The target is a DUF4348 domain-containing protein from Prevotellaceae.

Target sequence: MTGKTTFYDFFKKFASDSCFQRKHILFPLKIIYEGYDYEETDSILHISKSDWIYTNFNDSIIDGQKIMLKVDTMTHTVILKGYDSGIYMKYLFKTDKRSWILFQIDDYSN

Starting nanobody, numbered sequentially along the chain: QVQLQESGGGLVQAGGSLRLSCAASGNIYSLSLMGWYRQAPGKEREFVAAINWNGNTNYADSVKGRFTISRDNAKNTVYLQMNSLKPEDTAVYYCASILQGYWGQGTQVTVSS

Predicted structure:
């Protein structure tokens, strides 16, 4: 079998194509906030499909907000980290039907 | 669409205080990480403070201990309490929806010596 799409190639399209992005998110999407007490319900925000707005990882997050983006192809994770801020977030993907799906965001921002 | 409107800027003497407000409209995701940035004449825009949906905050070193960011999720409003103001804090202050890259129009803060 040849021609398998890499996670990096998947993410390049996910980052720049609004229709593709929305189709590759598991809704309701969980955002988990680290550093709060052990009550998990207080630390979780659920995002419905109707609440999702296209996130352009190539332009407004990186350049306008001084945020570094790193794609971790071993863990299928995209990391956003602020240069001058405590912004630190991880977008977690898992395999889904020969592709990937975003299933969780971890917010470590401090 | 995310819409952000700052208010509360003005002229204040050094050592004084101002409270900025950012009225926001948008969905939960677009408002989940909000921040304040500022731009002084002839300088690049710089980070001031950020707050996530559950209230965790971070600050630029230059404002730690003097500025406090907060939010009221019921009102979709983000605040910046600025105390012990210095002339070097003079700038246009912008509210931002960080994950979406949206900015307000800005509010002028001028600190006279």
């Amino acid at each position: 079998m040849t021609g398998k799409t890499t996670f990096y190639d998947f993410f390049k399209k996910f980052a720049s194509d609004s229709c593709f992005q929305r189709k590759h998110i598991l809704f309701p999407l969980k955002i988990i906030y680290e550093g709060y007490d052990y009550e998990e319900t207080d630390s979780i925000l659920h995002i419905s499909k109707s609440d999702w707005i296209y996130t352009n990882f190539n332009d407004s997050i990186i350049d306008g907000q001084k945020i570094m983006l790193k794609v971790d192809t071993m863990t299928h994770t995209v990391i956003l980290k602020g240069y001058d801020s405590g912004i630190y977030m991880k977008y977690l993907f898992k395999t889904d039907k020969r592709s990937w799906i975003l299933f969780q965001i971890d917010d470590y921002s401090n | 669409q995310v819409q952000l409107q700052e208010s509360g800027g003005g002229l204040v003497q050094a050592g004084g205080s101002l409270r900025l407000s950012c009225a926001a409209s948008g969905n939960i995701y677009s408002l989940s990480l909000m921040g304040w940035y500022r731009q002084a004449p002839g300088k690049e825009r710089e980070f001031v403070a950020a707050i996530n949906w559950n209230g965790n905050t971070n600050y630029a070193d230059s404002v730690k201990g003097r500025f406090t960011i907060s939010r009221d999720n019921a009102k979709n409003t983000v605040y910046l309490q600025m105390n012990s103001l210095k002339p070097e804090d003079t700038a246009v202050y912008y509210c931002a929806s960080i994950l979406q890259g949206y900015w307000g129009q800005g509010t002028q803060v001028t600190v006279s010596s």

Every structure and outcome here is a prediction, with no binding measurement behind it.

## Design 1: Q100D

Q100 in the binder's CDR3 lies against target I53 and hydrogen-bonds to target T55. Aspartate is expected to enhance affinity, so Q100D enters the working design.

D100 only grazes I53 and gives up the T55 bond. Among other changes, binder N52 gains a hydrogen bond to target D107, while binder E44 loses its salt bridge to target K66. The benefit may come from the new charge or this wider rearrangement.

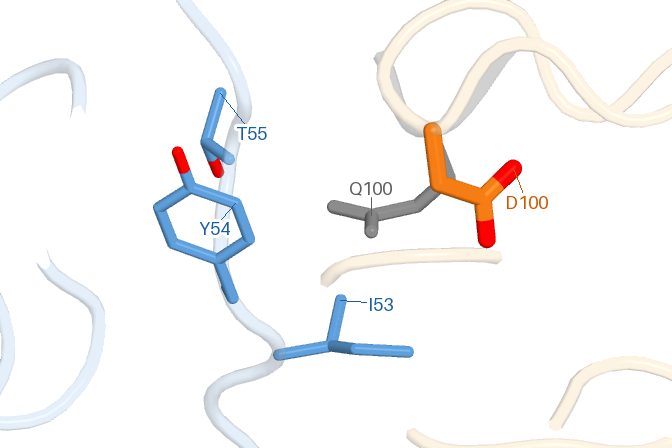
Q100D beside target I53, Y54 and T55, with the old side chain gray, the new one orange and target residues blue. Dashes in these pictures mark polar contacts in a single prediction; the text counts only contacts that most of the models share.

## Design 2: N56M

N56 in CDR2 makes light contact with target E34 and S109. Methionine is computed to be strongly unfavorable and is dropped.

M56 merely brushes target G35 and S109, the binder shifts, and its N52 loses the bond to target D107. The longer, nonpolar side chain apparently finds nowhere to bury itself.

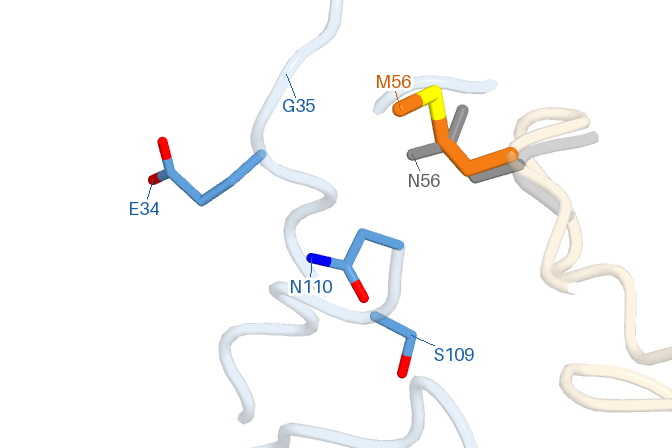
N56M with target E34, G35, S109 and N110.

## Design 3: W53Y

W53 in CDR2 rests on target Y33 and L45. Swapping it for tyrosine is expected to reduce affinity sharply, so tryptophan stays.

No reliable binding mode emerges. Perhaps the smaller, more polar ring covers this hydrophobic patch less well.

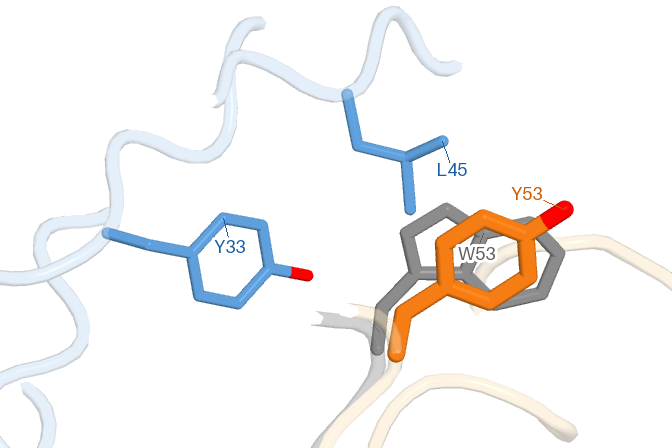
W53Y laid onto the earlier pose, near target Y33 and L45.

## Design 4: S30R

S30 in CDR1 just reaches target I53. Arginine is computed to be highly unfavorable, leaving the working design unchanged.

The variant cannot be placed on the target with confidence. A long, charged side chain may be hard to accommodate beside that isoleucine.

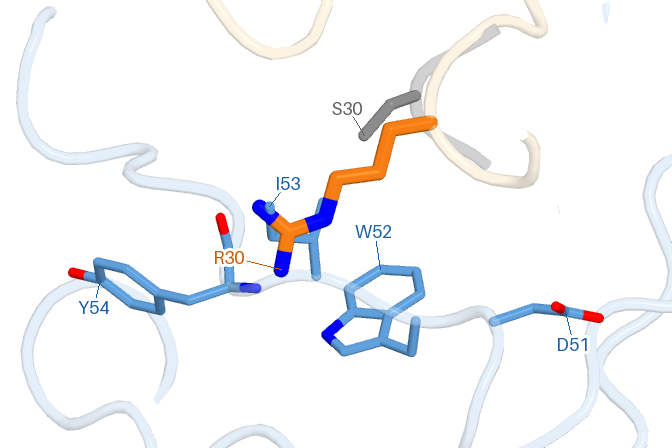
S30R superimposed on the earlier pose, with target D51, W52, I53 and Y54.

## Design 5: N56L

Binder N56, at the fringe of target E34 and S109, now becomes leucine. This is expected to reduce affinity greatly and is not kept.

The pose is uncertain. Taken with methionine, the result suggests that this position prefers a polar side chain.

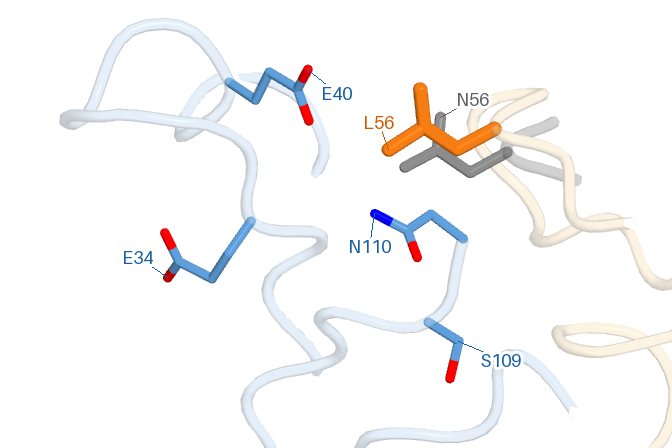
N56L with target E34, E40, S109 and N110.

## Design 6: N58D

N58 in CDR2 sits against target G86 and hydrogen-bonds to its backbone. Aspartate is computed to be very unfavorable, so asparagine remains.

There is no dependable structure to inspect. If the amide donates its hydrogen bond to a backbone carbonyl, aspartate could not replace it despite the similar shape.

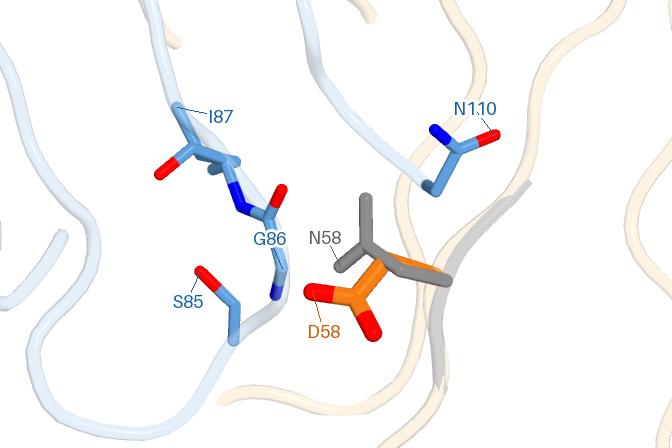
N58D on the earlier pose, beside target S85, G86, I87 and N110.

## Design 7: S32A

S32 in CDR1 lightly touches target I31, Y33 and L45. Alanine is expected to reduce affinity and is set aside.

A32 keeps the same faint contacts, so they do not explain why losing the hydroxyl matters.

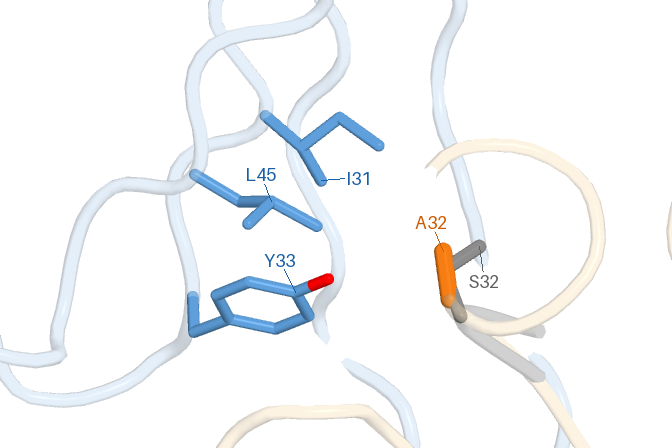
S32A with target I31, Y33 and L45.

## Design 8: G101L

G101 in CDR3 has only marginal contact with target Q65. Leucine is computed to be unfavorable, and glycine stays.

L101 packs against target I61, I62 and Q65, and the salt bridge to target K66 returns. However, binder I28 loses its packing with target I47, as does binder I98 with target Q65. The added bulk may cost more elsewhere than it gains locally.

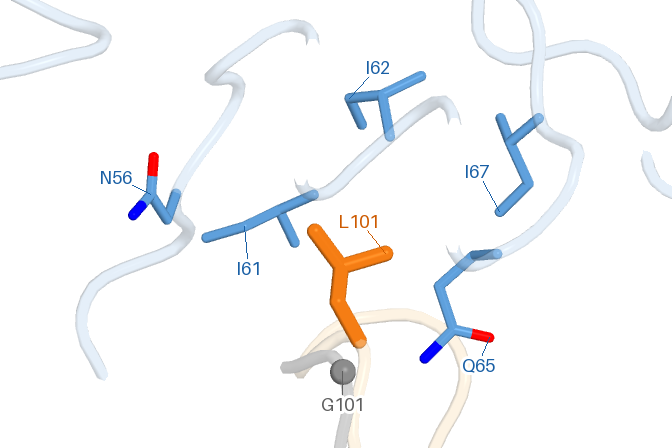
G101L among target N56, I61, I62, Q65 and I67.

## Design 9: I28L

I28 in CDR1 nestles against target L45, I47 and D51. Leucine is computed to be favorable and joins Q100D in the working design.

L28 keeps the same partners, but its neighbors gain hydrogen bonds: binder N27 to the backbone of target S50, and the backbone of binder Y29 to that of target D51. Some packing with target I53 and Q65 is lost. Moving the side-chain branch away from the main chain plausibly lets the loop settle better.

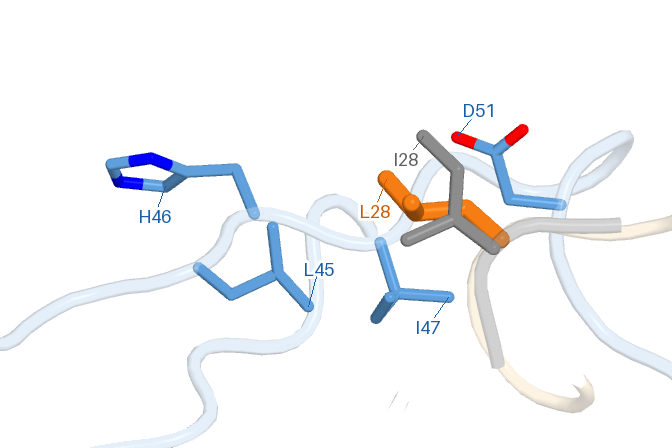
I28L with target L45, H46, I47 and D51.

## Design 10: S30Q+S97R

S30 in CDR1 skims target I53, and S97 in CDR3 skims target Q65. Together the mutations are expected to reduce affinity severely, and neither is retained.

The binding mode is unresolved. Either larger side chain could crowd the interface, but their effects cannot be separated.

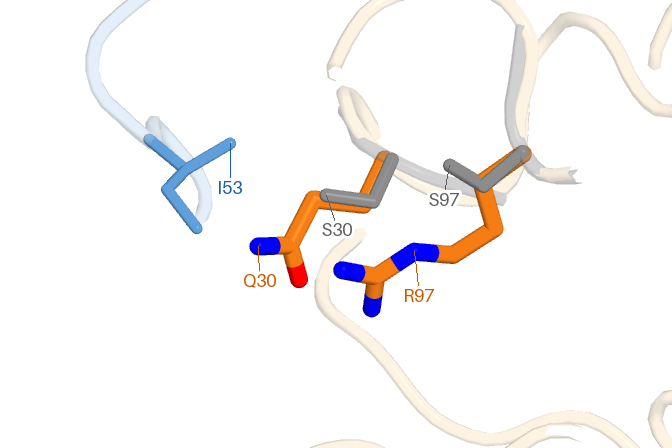
S30Q+S97R laid onto the earlier pose, with target I53.

## Design 11: T57V

T57 in CDR2 scarcely contacts target N110. Valine is computed to be about neutral, so the working design keeps threonine.

V57 makes the same minimal contact, suggesting that the hydroxyl contributes little.

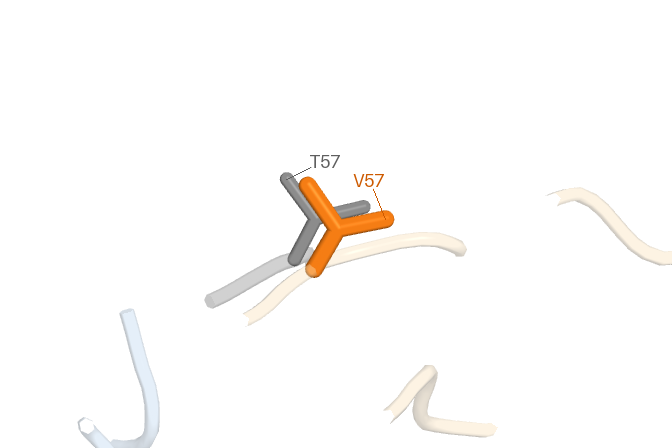
T57V, with no target residue close enough to be drawn.

## Design 12: D100N

In the working design, binder D100 now lies against target I53. Asparagine is computed to be strongly unfavorable, and aspartate is kept.

No trustworthy pose results. Since the two side chains are nearly the same size, the negative charge may matter in this background, consistent with aspartate's advantage over glutamine.

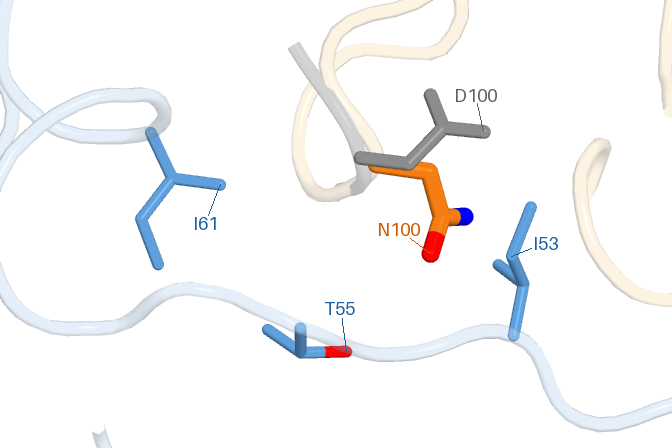
D100N on the earlier pose, near target I53, T55 and I61.

## Design 13: L28T+G101Y

Binder L28 packs against target L45, I47 and D51, while binder G101 grazes target Q65. The pair is expected to reduce affinity greatly and is discarded.

The new contacts are too uncertain to read. Threonine could weaken the hydrophobic packing and tyrosine could crowd CDR3, but neither is tested alone.

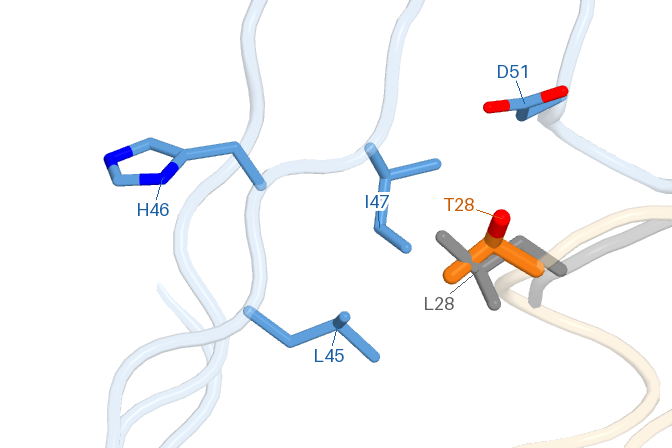
L28T with target L45, H46, I47 and D51.

## Design 14: N52S

N52 in CDR2 contacts target Y33 and hydrogen-bonds to target D107. Shortening it to serine is computed to be highly unfavorable, so N52 stays.

The complex is not predicted with confidence. Serine may simply be too short to reach D107.

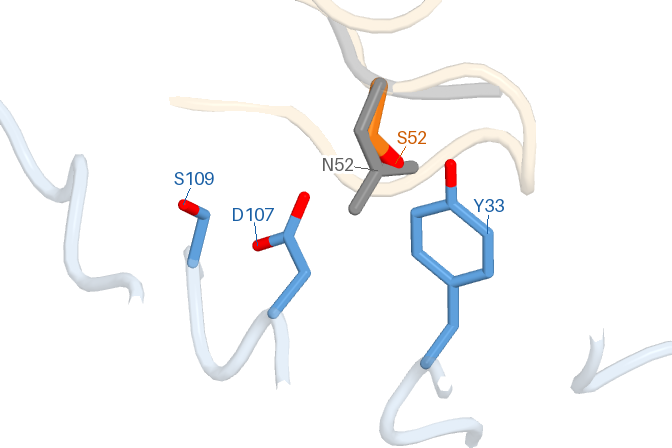
N52S superimposed on the earlier pose, with target Y33, D107 and S109.

## Design 15: Y29F+S30N

Y29 in CDR1 rests on target I47 and W52, hydrogen-bonds to target T55 and Y91, and shares a backbone bond with target D51. Binder S30 brushes target I53. This combination is expected to reduce affinity sharply and is not adopted.

Its placement is unreliable. Removing the tyrosine hydroxyl probably sacrifices hydrogen bonding, though S30N could also be responsible.

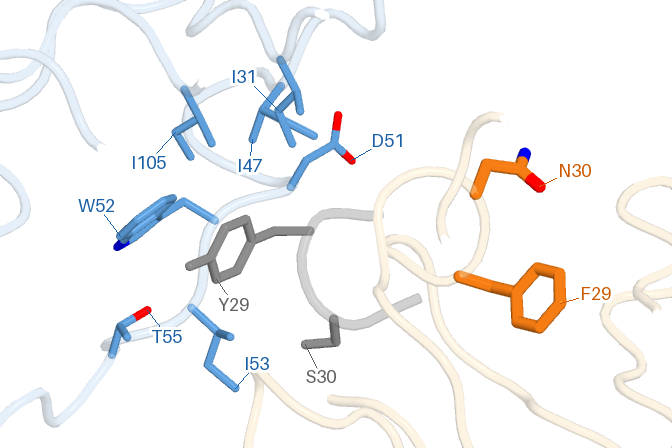
Y29F+S30N on the earlier pose, with target residues including I47, D51, W52, I53 and T55.

## Design 16: S32Y+D100N

Binder S32 only just meets target I31, Y33 and L45, and binder D100 leans on target I53. The pair is expected to enhance affinity, and both mutations are carried forward.

Y32 packs against target I31, L45, M89 and D107 and hydrogen-bonds to D107, while N100 bonds to target T55. Target Y33 trades its packing with binder N52, W53 and N54 for contact with binder N56.

D100N alone is computed to be strongly unfavorable on the same working design, so S32Y accounts for the turnaround. Its ring likely fills hydrophobic space that serine leaves empty. Whether Y32 would do better still with D100 is untested.

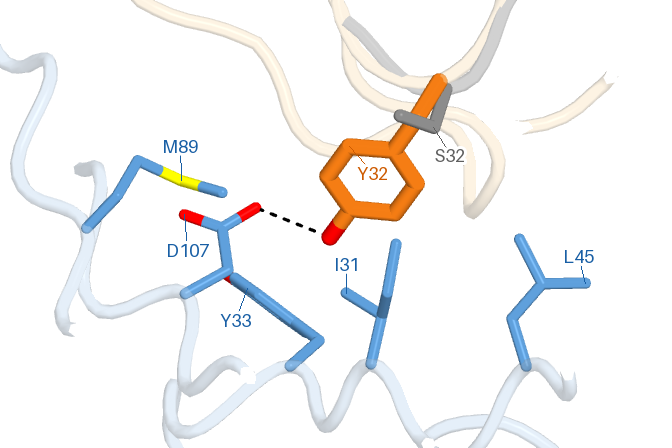
S32Y with target I31, Y33, L45, M89 and D107.

Design 16 is the best overall. It carries I28L+S32Y+Q100N relative to the start, a combination expected to enhance affinity greatly, and its interface is predicted with confidence.

Final sequence: QVQLQESGGGLVQAGGSLRLSCAASGNLYSLYLMGWYRQAPGKEREFVAAINWNGNTNYADSVKGRFTISRDNAKNTVYLQMNSLKPEDTAVYYCASILNGYWGQGTQVTVSS

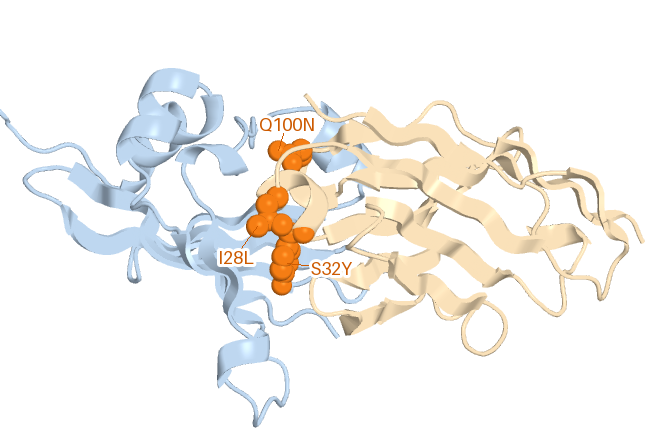
The final complex, with the target pale blue, the binder pale orange and side chains that differ from the start as orange spheres.

## What this target wants from a binder

The predictions favor a CDR1 that covers the hydrophobic surface around target I31, L45, I47, W52 and M89. That means leucine at binder position 28 and tyrosines at 29 and 32, which also hydrogen-bond to target Y91 and D107, respectively. In CDR2 they favor tryptophan at 53 and asparagines at 52, 56 and 58, bonding to target D107, Y33 and the G86 backbone.

Binder position 100 depends on context: aspartate is preferred alongside S32, while asparagine works alongside Y32. Binder L33, I98 and L99 cover target I87 and M89, and framework Y37, E44, R45 and W103 engage target Q65 and K66, though none of these is varied.

The predictions argue against hydrophobic residues at binder position 56, aspartate at 58, and smaller side chains at 32, 52 or 53. Every design with added bulk at 30 or 101 also fares worse, even when the new side chain makes more contact.